User: A tyrosine sits beside two lysines on the helical side of this site. The target is a GrpB family protein, and the binder a 65-residue minibinder.

Target: MPRMLVAYDSAWPERFAELADGIRAVADPEWVIEHIGSTAVPGLRAKPIIDLAVRVSDHGEFETHRPALERAGWAVGSGVRTHPVMVRESDGIRTAIAHFFEAEHWDAVNQRLLRDWLRTHPEDAARYAHAKCDAVAAAARGTASYNDAKTPIVQELVDQARAARGLSSVPVSDKRE

Starting binder: SIEEEIMELKIDLVFLINENDYISEEDKKIAKKLLKELDEIEKKGENKEKLEELIKIAEKLFRKN

In silico complex, binder last:
Amino acid sequence: MPRMLVAYDSAWPERFAELADGIRAVADPEWVIEHIGSTAVPGLRAKPIIDLAVRVSDHGEFETHRPALERAGWAVGSGVRTHPVMVRESDGIRTAIAHFFEAEHWDAVNQRLLRDWLRTHPEDAARYAHAKCDAVAAAARGTASYNDAKTPIVQELVDQARAARGLSSVPVSDKRE
Amino acid sequence: SIEEEIMELKIDLVFLINENDYISEEDKKIAKKLLKELDEIEKKGENKEKLEELIKIAEKLFRKN
């Protein structure tokens, strides 16, 4: 078990709400903002980093508000190829990641669909957590690559979540997980 | 055991590299270097002092990330 994974903390929903209120206060008070990622799933062990999904009309709206968010302590993140992200740190420790998704794609955002699936399927949330730990252990032993070991469970769960909404399968990547 | 300690450290480093999408490239490079050095200790079966040094570097990295 990686030491960076902690037990679910019932304070995480309140922490999310504070962060979302802060974003709306400096950017747009009408923004739809949702709690995503492992901290959004009660009972799931997670790294204590709050992921937020922010619905924007388009990339231009993100760019319009980016300077105000930067002044409020958010920094543009790198390494995500599908959508803009901003990160927030406290004392050099990452505490939150805001993901900006365009309204056109909002209903089919995999991070939102997976969050909903895991919230309503606790056996799959447990399978997801075990598979991530098994993938780490296999990679640490040198018996499989991390991605080869992890991708099948993520693909399966995202496929199931999408099918429940009448959506077709799409290949998953590390950045869409 | 020393073997168990090395494996636990490798597990944490693999997790940091792969499940921290926003780790700096500098810190990721350090984490990957630590993995290589741990592999060398396992191969040679030596050097508790080196392992302790690597543990200190890794702990700093984990606190930061």

How does the binder sit?

Model: Its first helix lies against the target's Tyr146, Val136 and N-terminal loop, and the following loop reaches a sheet. Every structure and binding effect here comes from prediction, not laboratory measurement. Mutated residues are the binder's, and the partners they touch are the target's. The parent is the best design so far.

User: Phe15 packs against Pro2, Met4, Leu5 and Val136, while Ile23 grazes Arg94. How would binding shift with Phe15→His and Ile23→Leu?

Model: It would likely weaken, and no reliable pose emerges. Polar histidine may suit that greasy patch poorly, though the mutations aren't separated.

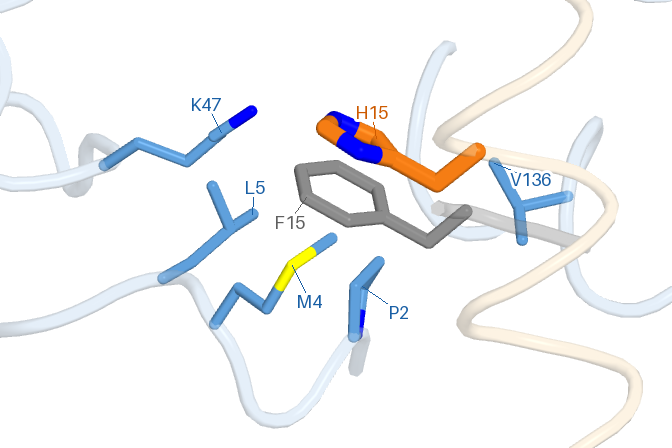
Phe15→His near Pro2, Met4, Leu5 and Val136, with the old side chain gray, the new orange and target residues blue. The close-ups each come from a single predicted structure, whose polar contacts are dashed; the text follows the consensus of the predictions, so the two can differ.

User: Met7 rests on Ala140 and Arg141. Glu19 forms salt bridges with Lys132 and Lys150 and hydrogen-bonds to Tyr146. Would Met7→Leu with Glu19→Met disrupt binding?

Model: Yes, predicted binding suffers, and the placement is uncertain. Losing the acid between the lysines is a plausible cause.

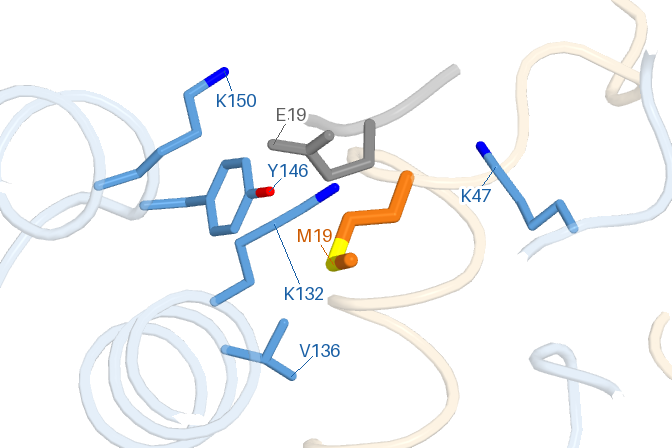
Glu19→Met near Lys132, Tyr146 and Lys150.

User: Glu59 pairs with Arg3. True or false: Glu59→Met, with Glu19→Arg beside the lysines, would cost binding.

Model: True, the predicted loss is large, with no dependable pose. Both mutations remove salt-bridging acids, and arginine probably repels the lysines.

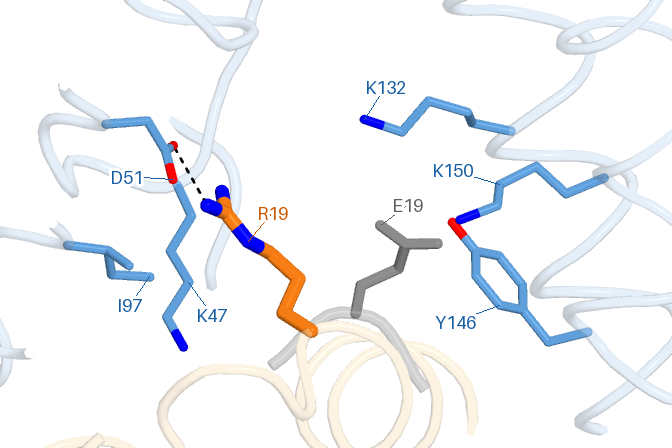
Glu19→Arg near Lys132, Tyr146 and Lys150.

User: Leu16 touches Met4. Tyr22 covers Val85, Val87, Arg94 and Ile97. Is the Leu16→Phe, Tyr22→His variant going to bind worse?

Model: No, about equally in the model, so the parent stays. Phe16 still meets Met4, and His22 keeps only Arg94, including a backbone hydrogen bond. The tyrosine's broad packing seems dispensable.

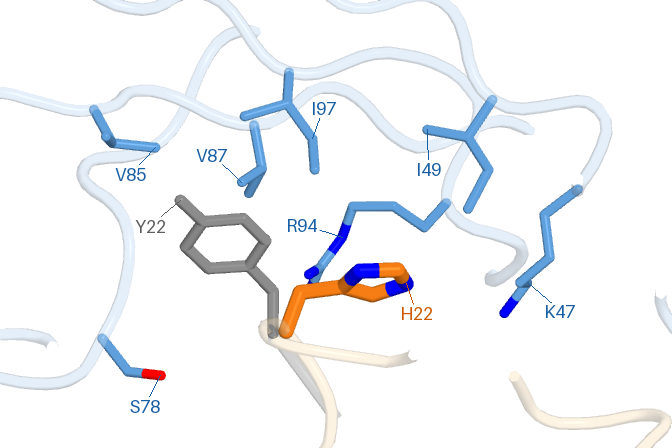
Tyr22→His near Val85, Val87, Arg94 and Ile97.

User: Arg63 brushes Ile93. What happens with Arg63→Asp plus Glu19→Tyr, again replacing the lysines' partner?

Model: Binding would probably weaken sharply, and the pose is unresolved. Tyrosine can hydrogen-bond but lacks the charge that seems useful here. Asp63 could also contribute.

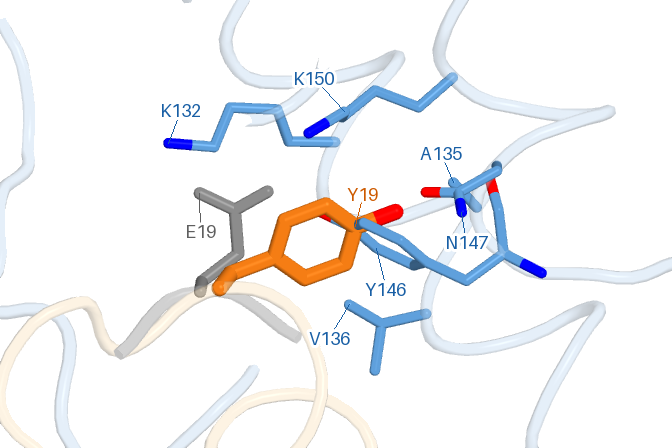
Glu19→Tyr, overlaid on the parent's pose, near Lys132, Tyr146 and Lys150.

User: Would Glu19→Arg at the lysines, with Tyr22→Ile on the sheet, disrupt binding?

Model: Yes, it is expected to weaken, without a trustworthy pose. Isoleucine remains hydrophobic, so the charge reversal is the likelier culprit.

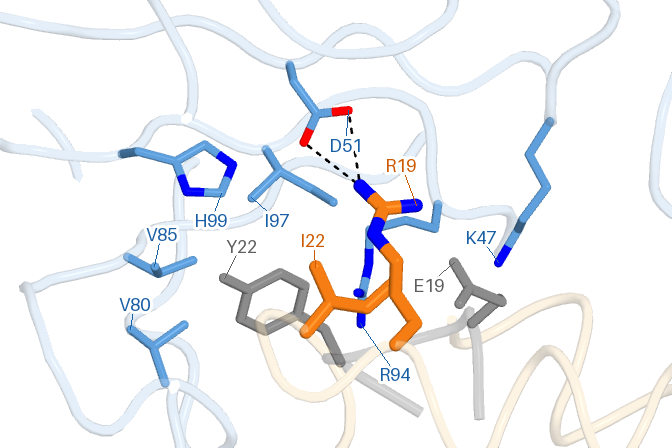
Tyr22→Ile and Glu19→Arg, with Lys47, Val85, Arg94 and Ile97.

User: Lys10 packs on Ala140 and hydrogen-bonds to its backbone, and Asn18 lies against Tyr146. True or false: Lys10→Met with Asn18→Tyr would cost binding.

Model: True, heavily, by prediction. No convincing pose forms. Methionine cannot make that bond, and a ring at 18 may crowd Tyr146.

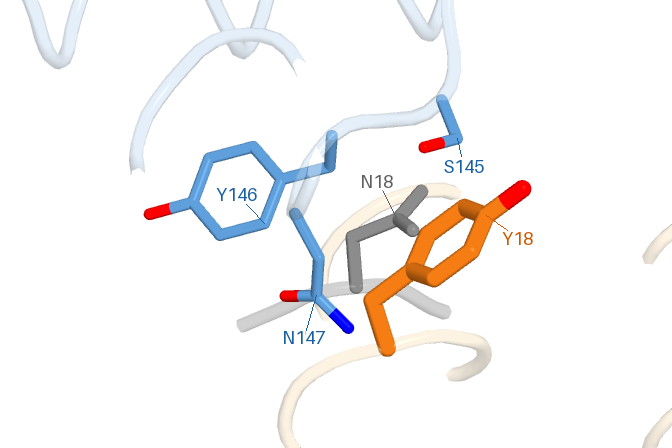
Asn18→Tyr near Ser145, Tyr146 and Asn147.

User: At those same Ala140 and Tyr146 contacts, is the Lys10→Phe, Asn18→Phe variant going to bind worse?

Model: Yes, far worse in the model, again with no settled pose. Crowding could explain this too, but the two positions change together, so neither can be singled out.

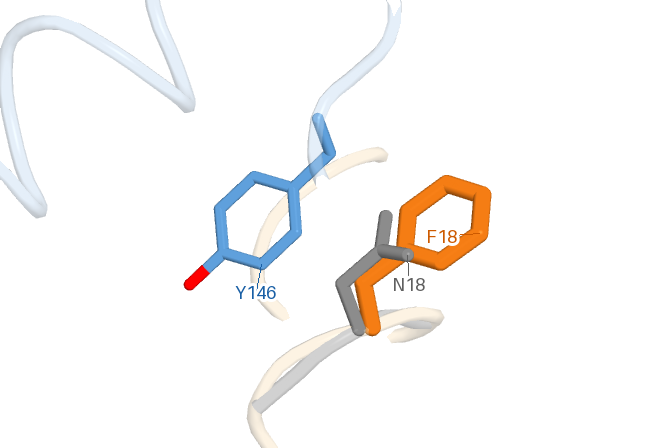
Asn18→Phe, overlaid on the parent's pose, beside Tyr146.

User: Val14 nestles against Val136, Ala139 and Ala140. How would binding shift with Val14→Asn, Tyr22→Thr on the sheet and Arg63→Leu near Ile93?

Model: It would likely fall steeply, and the binder has no clear placement. An amide on that nonpolar patch is a reasonable suspect among the three.

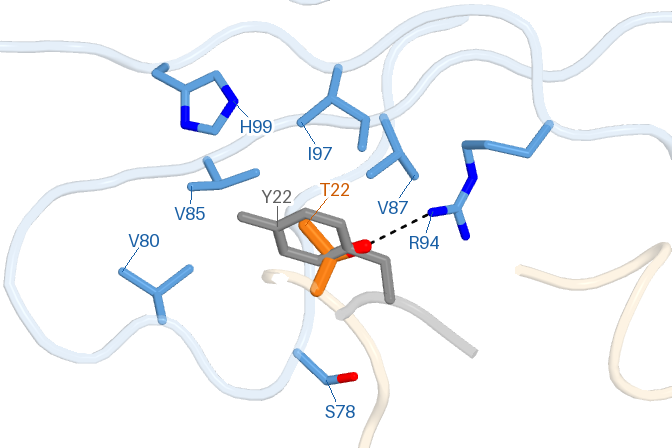
Tyr22→Thr near Val85, Val87, Arg94 and Ile97.

User: Asp21 just reaches Lys175. Would Asp21→Asn, with Tyr22→Ile on the sheet, disrupt binding?

Model: No, predicted binding looks undisturbed, and the parent stays. Ile22 keeps the tyrosine's contacts, while Asn21 skims Ser78 and Glu177. The Glu59 salt bridge disappears without apparent cost. This tolerance of Ile22 points to Arg19 in the earlier pairing.

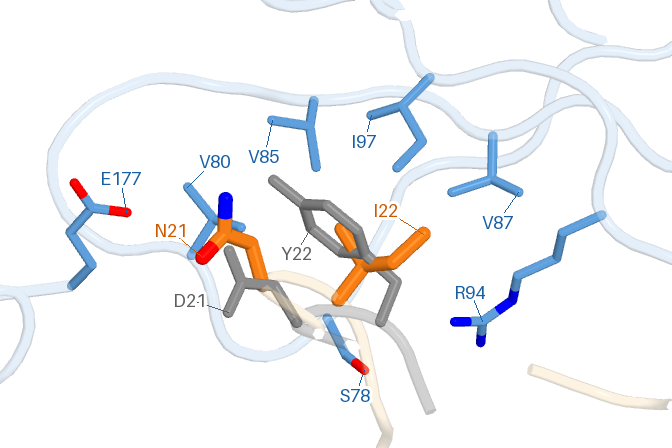
Tyr22→Ile and Asp21→Asn near Ser78, Val87, Arg94 and Ile97.

User: Ile11 packs on Pro2 and Val136. True or false: Ile11→Gln, with Asn18→Asp against Tyr146, would cost binding.

Model: True, the model shows a loss and no firm pose. Glutamine may pack less well, or a charge may be unwelcome at 18.

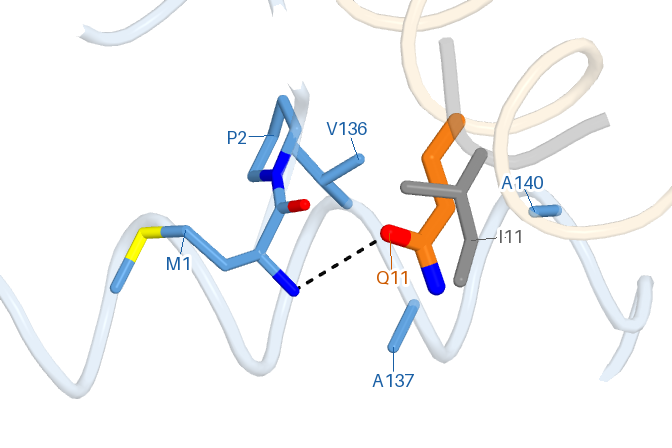
Ile11→Gln near Pro2, Val136 and Ala137.

User: Phe62 lies on Arg3 and Met4. Is a variant with Phe62→Gln, Ile11→Lys by Val136 and Tyr22→Ala on the sheet going to bind worse?

Model: No, it is predicted to bind better and becomes the parent. Lys11 packs on Val136 and Ala137, Ala22 on Ile97, and Gln62 on Met4. Elsewhere Val14 gains Tyr146, Asp21 gains His99 and Arg63 gains Ile93, while Leu16 and Glu59 lose their partners. Shedding bulk may let the binder resettle, but no single mutation earns the credit.

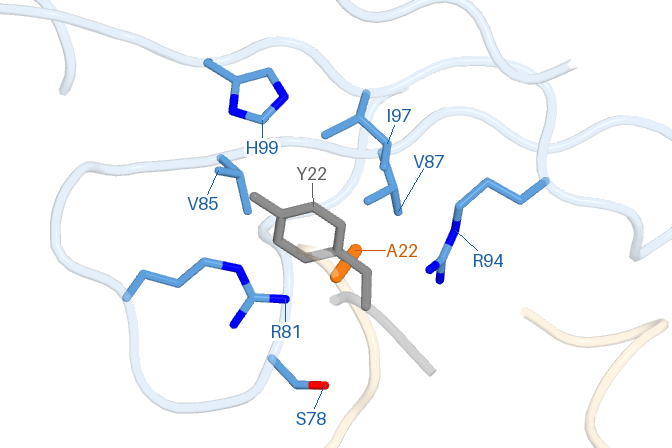
Tyr22→Ala near Val85, Val87, Arg94 and Ile97.

User: Now Asn20 hydrogen-bonds to Arg94. Asp21 touches His99 and Arg81, close to the target's Asp51. What would Asn20→Ser with Asp21→Tyr do?

Model: Binding would probably strengthen, and both carry forward. Ser20 hydrogen-bonds to Lys47. Tyr21 packs on Arg81, Val85, Ile97, His99 and Lys175, hydrogen-bonding to His83 and, through its backbone, Arg94. Arg63 also gains a backbone bond with Arg94. Relief of repulsion from Asp51 may help, although Asn21 brought no gain in an earlier parent.

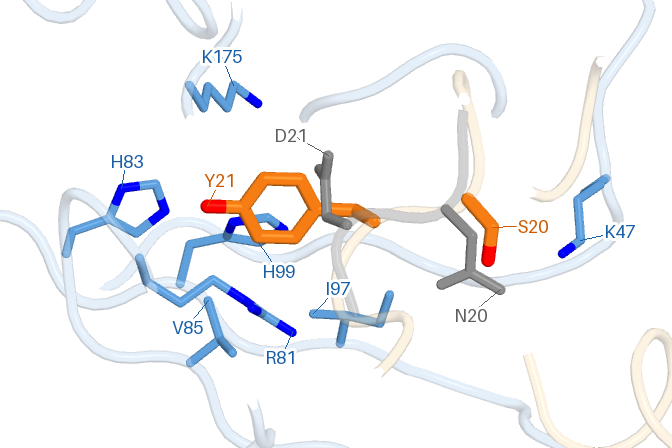
Asp21→Tyr and Asn20→Ser near Lys47, His83, Ile97 and His99.

User: Ala22 now only skims the sheet and nearby loop, and Asn65's backbone bonds to Lys47. Would Ala22→Asp with Asn65→Glu disrupt binding?

Model: Yes, modelled binding drops, so neither is kept. Asp22 forms salt bridges with Arg81 and Arg94 and hydrogen bonds with Ser78 and Gly79, and Glu65 retains Lys47. But Arg63 loses Ile93 and Arg94, and Glu8 loses Arg3. Those losses, and stripping water from the acid, may outweigh the new bonds.

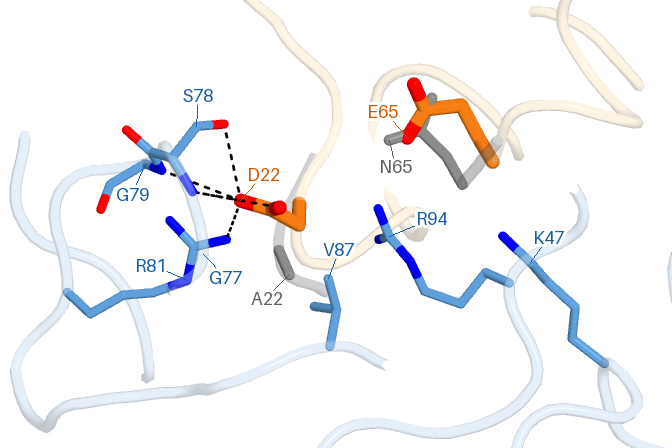
Ala22→Asp and Asn65→Glu, with Lys47, Ser78, Arg81 and Arg94.

User: Tyr21 spreads from Arg81 to His99, and Leu35, in the second helix, has no steady partner. True or false: Tyr21→Pro with Leu35→Phe would cost binding.

Model: False; it gains predicted binding, and both are kept. Pro21 packs only on Ile97, while Phe35 reaches Ala140. Proline may stiffen the loop and phenylalanine extend the nonpolar interface, though contacts alone don't explain why losing the tyrosine is affordable.

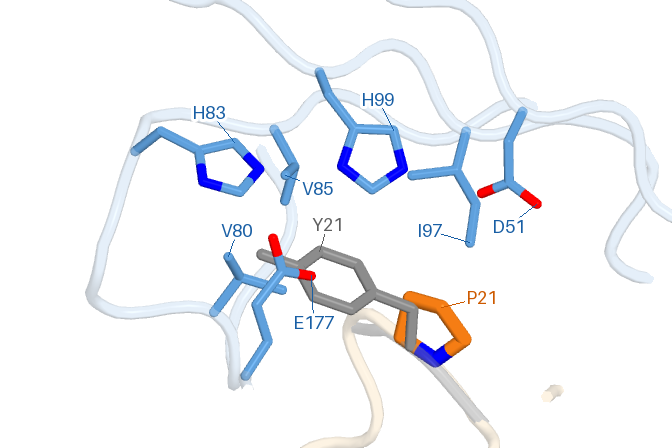
Tyr21→Pro near His83, Val85, Ile97 and His99.

User: Which design is best overall?

Model: That last variant, with a confidently modelled interface and far better predicted binding than the start. It carries Ile11→Lys, Asn20→Ser, Asp21→Pro, Tyr22→Ala, Leu35→Phe and Phe62→Gln.

Final binder: SIEEEIMELKKDLVFLINESPAISEEDKKIAKKLFKELDEIEKKGENKEKLEELIKIAEKLQRKN

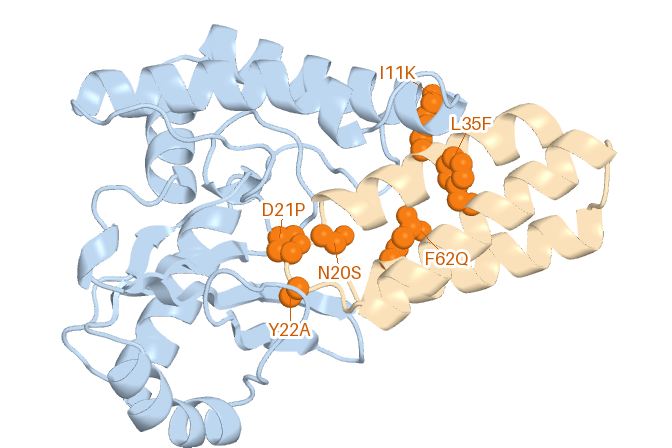
The final complex, with the target pale blue, the binder pale orange and side chains differing from the start as orange spheres.

User: What does this target want from a binder?

Model: The predictions favor a nonpolar face, with Met7, Val14, Phe35 and the stems of Lys10 and Lys11 covering the target's helix from Val136 to Arg141, and Phe15 against Pro2, Met4 and Leu5. They favor acids facing its positive charges: Glu19 by Lys150 and Tyr146, and Glu5 and Asp12 by Arg3. Asn18 stays against Tyr146. The loop does well with compact residues, Ser20 bonding to Lys47, Pro21 on Ile97 and alanine at 22, while the binder's C-terminal backbone bonds to Arg94 and Lys47.

They disfavor replacing Glu19, especially with a positive charge. Polar residues at 14 or 15, rings or an acid at 18, hydrophobic replacements for Lys10 and an acid at 22 also look risky. Each came with other mutations, so these cautions are inferences.